# Fitting an antibody Fv to a Flavobacterium DUF7674 protein

An arginine stands beside a patch of hydrophobic side chains on the target, a DUF7674 domain-containing protein from Flavobacterium. It offers a binder both a charged tip for ion pairing and a hydrocarbon stem for packing.

Target sequence: MKNQVKSSCAKAVQFAEITKSLIRKGNIIRVKKCLGIAEQLLITGNAETKNVITNIYLFSVSTFITIRNCSISNLFPQTLHKEYIKHINPSGV

Starting Fv: VH: QVQLVQSGAEVKKPGASVKVSCKASGYTFTDYDIHWVRQAPGQGLEWMGYINPYNGKTKYNEKFKGKATMTSDTSASTAYMELSSLRSDDTAVYYCARKSPFLGYLDYWGQGTTVTVSS VL: DIVMTQSPSTLSASVGDRVTITCKASQSISEDLAWYQQKPGKAPKLLISDASGLQSGVPSRFSGSGSGTEFTLTISSLQPDDFATYFCQQMTKGKITFGQGTKLEIK

Binder residues carry H: for the heavy chain or L: for the light, and target residues have no prefix. Numbering runs sequentially along each chain. All structures and interface scores here are computed, and none is confirmed by experiment.

Initially the arginine, Arg68, pairs with L:Asp32 and L:Asp50, while CDR-H3 covers the patch around Ile23, Ile28 and Leu75. Each round changes the reference, the best design so far, and is judged against it.

## Round 1: CDR-L1

L:Asp32Phe scores above the starting design and becomes the reference. The aspartate lies against Arg68 and forms a salt bridge with it. The phenylalanine keeps the packing and extends it to Ile67. With L:Asp50 still pairing with Arg68, added nonpolar contact is probably worth more here than the lost charge.

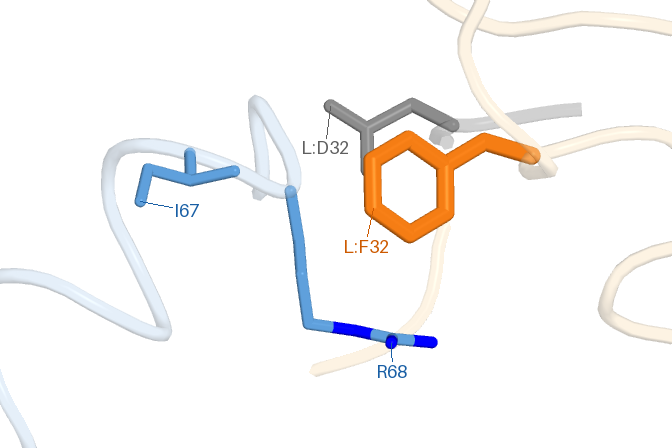
L:Asp32Phe beside Ile67 and Arg68, with the old side chain gray, the new one orange and target residues blue. Here and below, any dashes link polar atoms that lie close in one sampled model; the text follows the consensus of the predictions, so the two can differ.

## Round 2: CDR-H3 and CDR-L2

H:Tyr105Arg with L:Gly53Thr scores about level with the reference, and neither is kept. The tyrosine only grazes Arg68, and the arginine only grazes Arg24, Lys25 and Gly26. Neither residue at L:53 engages the target steadily. New contacts elsewhere, including H:Phe102 against Ile72, bring no evident advantage.

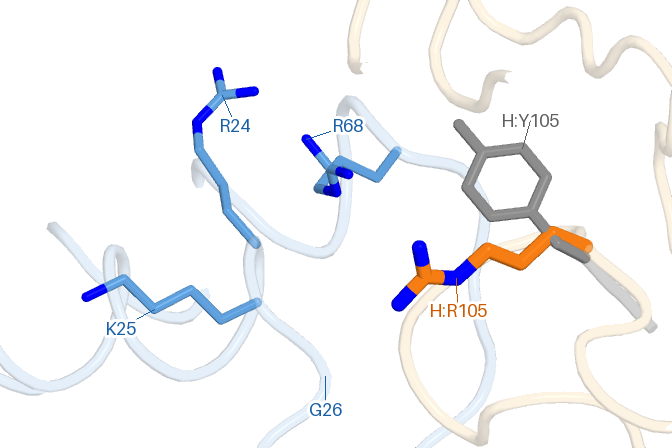
H:Tyr105Arg with Arg24, Lys25, Gly26 and Arg68.

## Round 3: CDR-H3 and CDR-L2

H:Pro101Glu with L:Asp50Glu scores far below the reference. The proline rests on Ile28 and Leu75, and the aspartate pairs with Arg68. The variant cannot be placed reliably, so its contacts are unknown. A carboxylate facing nonpolar side chains is a plausible cause, though the longer acid at L:50 may contribute.

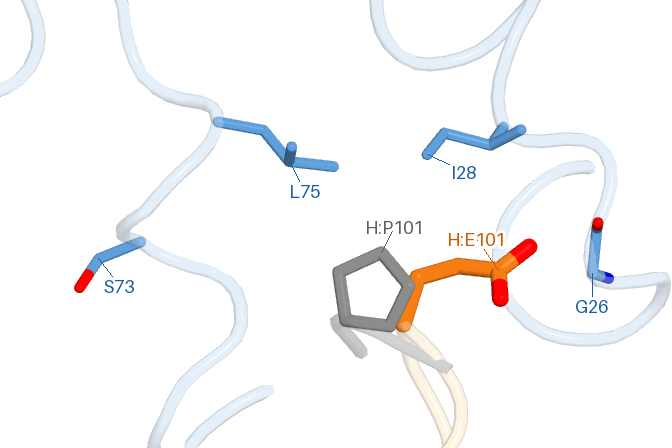
H:Pro101Glu with Gly26, Ile28, Ser73 and Leu75.

## Round 4: CDR-H1

Together, H:Asp31Gly and H:Asp33Arg are expected to hurt greatly. In the reference, H:Asp31 forms a salt bridge with Lys32 and touches Leu75, while H:Asp33 hydrogen-bonds to Ser71. The variant's position is uncertain, but glycine cannot make that bridge, and trading acids for a base may be costly near a lysine.

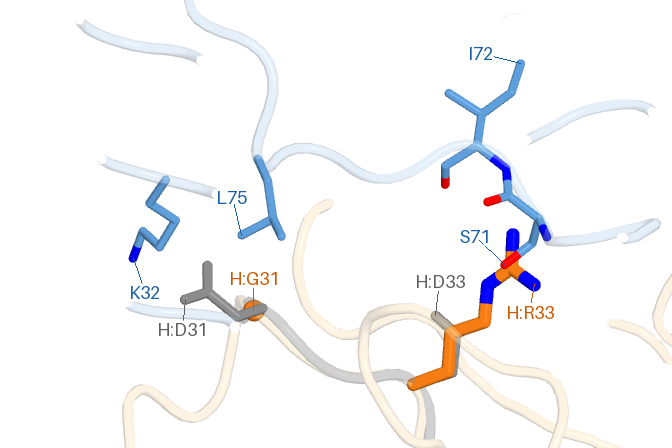
H:Asp31Gly and H:Asp33Arg laid onto the reference pose, with Lys32, Ser71, Ile72 and Leu75.

## Round 5: CDR-H1 and CDR-H3

The pair H:Tyr32Val and H:Phe102Ile is far inferior by the score. The tyrosine leans on Ile28, and the phenylalanine nestles among Ile23, Val31, Ile65, Leu75 and Phe76. No dependable arrangement emerges for the variant. Smaller, branched side chains may fail to fill the space of one or both rings.

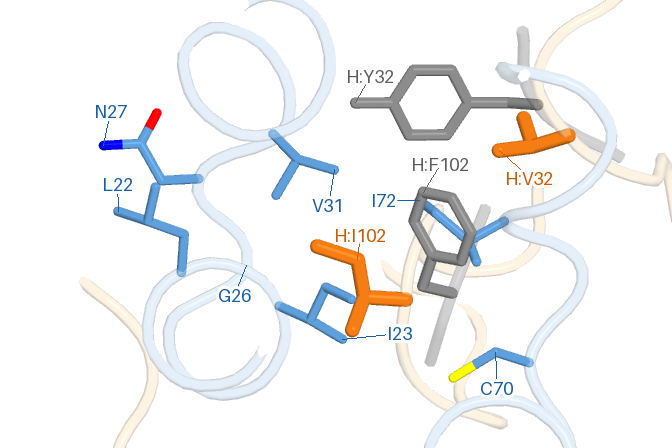
H:Phe102Ile and H:Tyr32Val with target residues including Ile23, Val31 and Ile72.

## Round 6: CDR-H1 and CDR-H3

With H:Asp31Tyr and H:Pro101Asp, the design scores far below the reference. Its placement is unreliable, so the explanation rests on the old contacts. Tyrosine removes the charge that pairs with Lys32, while aspartate brings a charge where proline meets Ile28 and Leu75. Either could account for the loss.

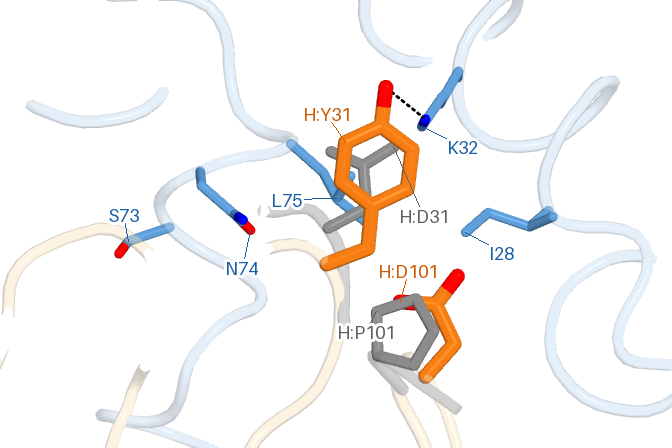
H:Asp31Tyr and H:Pro101Asp with Ile28, Lys32, Ser73, Asn74 and Leu75.

## Round 7: CDR-H3 and CDR-L2

H:Leu103Asp with L:Gly53Thr is expected to make little difference, and the reference stands. The leucine lies against Ile23 and Arg68, whereas the aspartate merely brushes Arg68 and Cys70. H:Phe102 gains a backbone hydrogen bond to Arg68 and contact with Ile72, which may offset the lost packing.

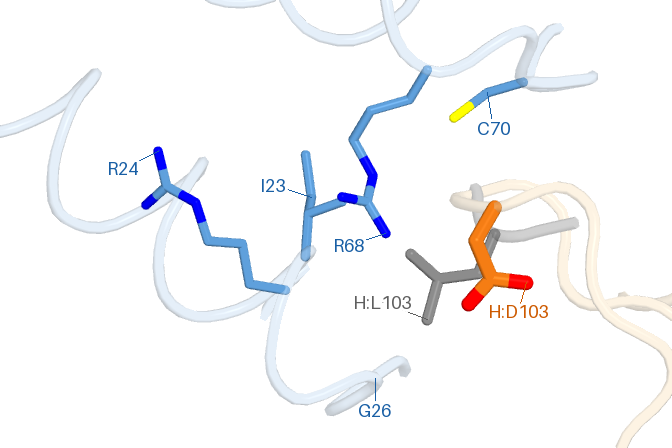
H:Leu103Asp with Ile23, Arg24, Gly26, Arg68 and Cys70.

## Round 8: CDR-H2 and CDR-H3

H:Tyr54Ser with H:Ser100Thr scores far above the reference, and both changes are carried forward. The old tyrosine rests on Asn74 and the old serine skims Ile28, yet neither replacement holds a steady contact.

Elsewhere, L:Met91 settles against Cys70, the backbones of L:Lys93 and Asn69 form a hydrogen bond, and H:Phe102 loses Val31. The Fv may be seated differently, but the local contacts do not explain the gain, and neither change can be credited alone.

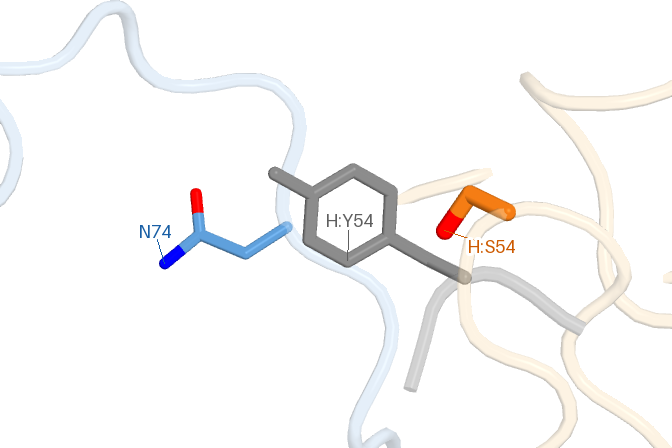
H:Tyr54Ser with Asn74.

## Round 9: CDR-H3

H:Leu103Asp, now made alone, is far inferior by the score. A salt bridge to Arg68 replaces the leucine's packing against Ile23, Arg24 and Arg68. H:Phe102 gains Val31 and a backbone hydrogen bond to Arg68 but loses Ile65 and Phe76, and L:Met91 leaves Cys70.

The same change is tolerated in round 7, in an earlier background and alongside L:Gly53Thr. Its cost therefore seems to depend on context, perhaps because the present reference has more packing to lose.

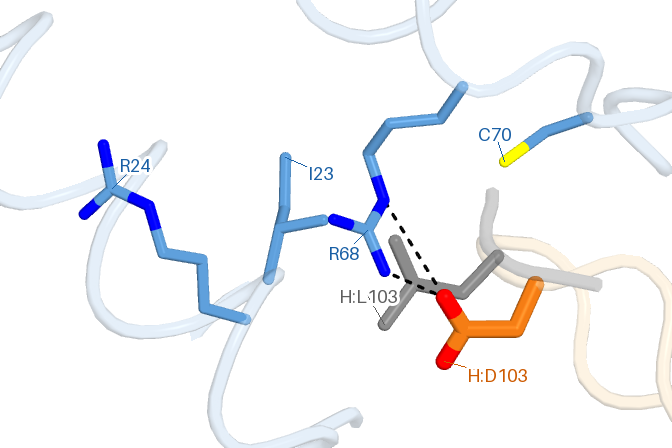
H:Leu103Asp with Ile23, Arg24, Arg68 and Cys70.

## Round 10: CDR-H3

H:Phe102Ser is expected to hurt severely. The ring sits among Ile23, Ile65, Leu75 and Phe76, and without it the prediction yields no trustworthy complex. This single change isolates the position's importance: a small polar side chain presumably leaves the hydrophobic cluster uncovered.

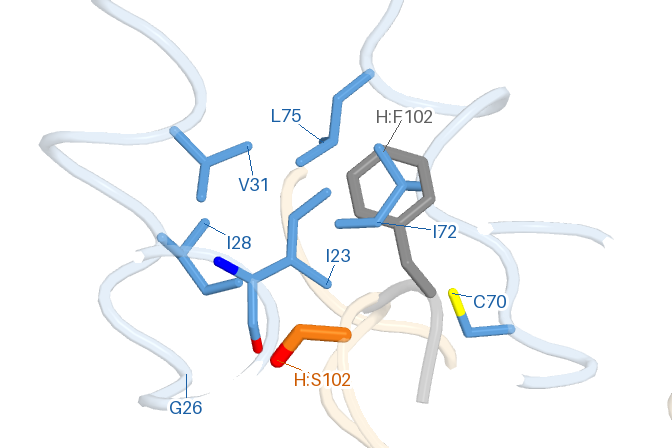
H:Phe102Ser with target residues including Ile23, Ile28, Val31 and Leu75.

## Round 11: CDR-H1 and CDR-L3

Combining H:Asp31Trp and L:Lys93His puts the score far below the reference. Tryptophan spreads over Ile28 and Ile29 as well as Lys32 and Leu75, but gives up the salt bridge. Histidine scarcely reaches Asn69, losing the lysine's backbone hydrogen bond, and L:Met91 parts from Cys70. The wider packing apparently cannot repay these losses.

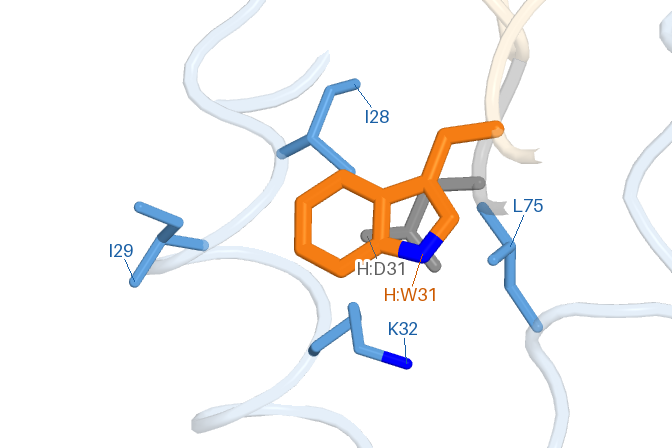
H:Asp31Trp with Ile28, Ile29, Lys32 and Leu75.

## Round 12: CDR-H1 and CDR-H3

H:Asp33Gln with H:Gly104Pro is superior by the score and becomes the reference. The aspartate by now has only a glancing contact with Ser71, and glutamine makes no lasting one. Where glycine just brushes Cys70, proline presses against both Cys70 and Arg68.

Meanwhile H:Leu103 leaves Arg68, and L:Lys93 loses its hydrogen bond to Asn69. Proline may help by adding surface and stiffening the loop, although its effect cannot be separated from the glutamine's.

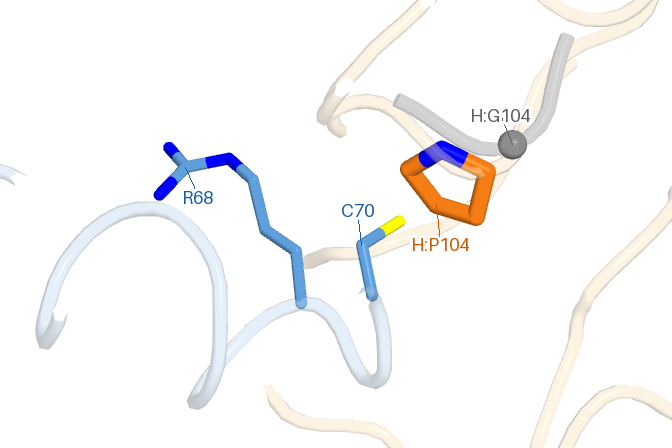
H:Gly104Pro with Arg68 and Cys70.

## Round 13: CDR-H3 and CDR-L1

H:Pro101Ala with L:Phe32Trp scores far below the reference. The proline covers Ile28 and Leu75, and the phenylalanine Ile67 and Arg68, but their replacements cannot be located with confidence. Alanine may loosen the loop, or tryptophan may be too bulky for its place.

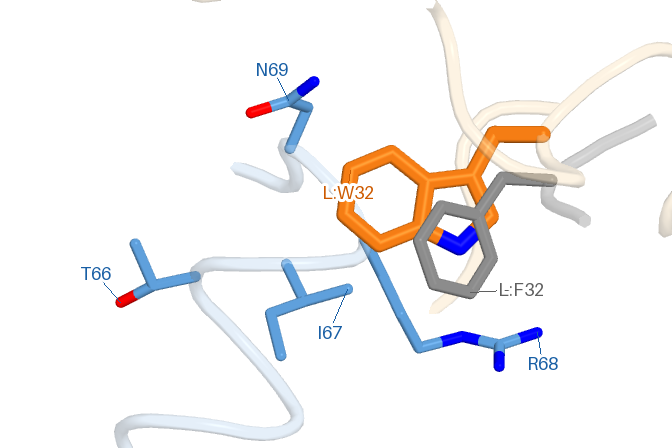
L:Phe32Trp with Thr66, Ile67, Arg68 and Asn69.

## Round 14: CDR-H3

H:Phe102Leu and H:Pro104Gly together are expected to hurt greatly. The reference ring touches Ile23, Val31, Leu35, Ile65, Leu75 and Phe76, and the proline meets Arg68 and Cys70. No convincing complex is predicted for the variant. Leucine may underfill the pocket, while glycine probably restores flexibility.

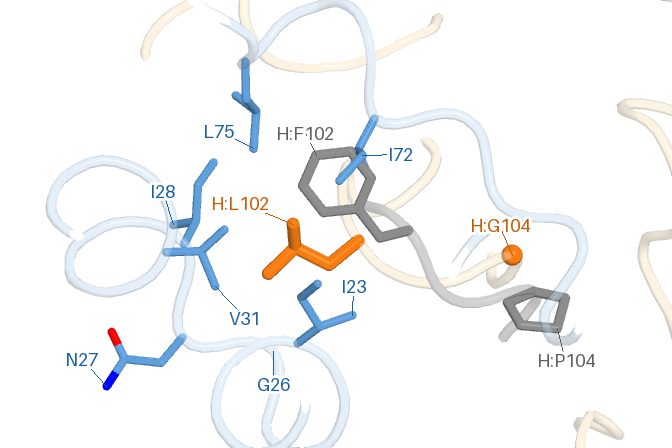
H:Phe102Leu and H:Pro104Gly with target residues including Ile23, Ile28, Val31 and Leu75.

## Round 15: CDR-H3

H:Pro101Tyr with H:Leu103Trp is far inferior by the score. In the reference, proline fits against Ile28 and Leu75, and leucine against Ile23 and Arg24. Large rings on either side of H:Phe102 may crowd the site, though the variant's geometry is too uncertain to show this.

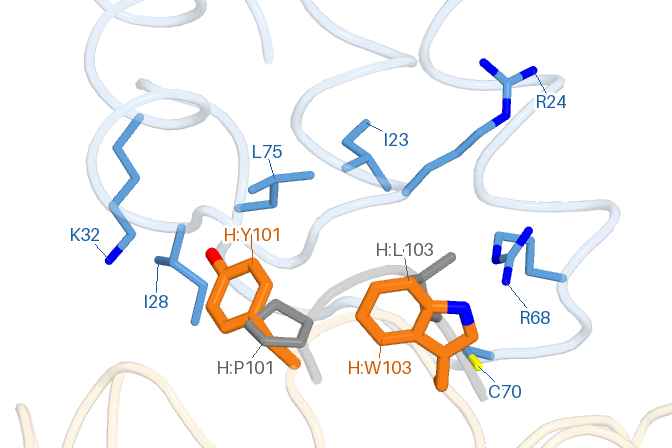
H:Leu103Trp and H:Pro101Tyr with target residues including Ile23, Arg24, Ile28 and Leu75.

## The resulting design

The best design overall comes from round 12 and scores far above the start. It carries L:Asp32Phe, H:Tyr54Ser, H:Ser100Thr, H:Asp33Gln and H:Gly104Pro.

Final Fv: VH: QVQLVQSGAEVKKPGASVKVSCKASGYTFTDYQIHWVRQAPGQGLEWMGYINPSNGKTKYNEKFKGKATMTSDTSASTAYMELSSLRSDDTAVYYCARKTPFLPYLDYWGQGTTVTVSS VL: DIVMTQSPSTLSASVGDRVTITCKASQSISEFLAWYQQKPGKAPKLLISDASGLQSGVPSRFSGSGSGTEFTLTISSLQPDDFATYFCQQMTKGKITFGQGTKLEIK

Its interface is predicted with confidence. In this model H:Ser54 hydrogen-bonds to Asn74, H:Thr100 rests on Ile28, and the L:Met91 backbone hydrogen-bonds to Asn69.

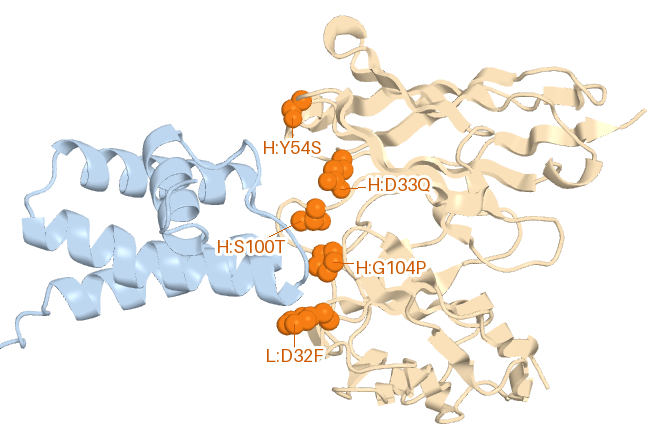
The final complex, with the target pale blue, the binder pale orange and side chains that differ from the start as orange spheres.

## What this target wants from a binder

The predictions favor a nonpolar CDR-H3 tip, with H:Phe102 filling the hydrophobic cluster, H:Pro101 and H:Leu103 flanking it, and H:Pro104 against Arg68 and Cys70. Around this core they favor phenylalanine over aspartate at L:32, and they retain acids facing the basic rim: H:Asp31 at Lys32, and L:Asp50 at Arg24 and Arg68. The support for H:Ser54 with H:Thr100, and for H:Gln33 with H:Pro104, applies to each pair jointly.

The clearest things to avoid are a small polar residue at H:102 and, once H:Ser54 and H:Thr100 are present, aspartate at H:103. Every variant that replaces H:Pro101 or H:Asp31, or makes H:102 aliphatic, also scores far below its reference, although each carries a second change that may share the blame.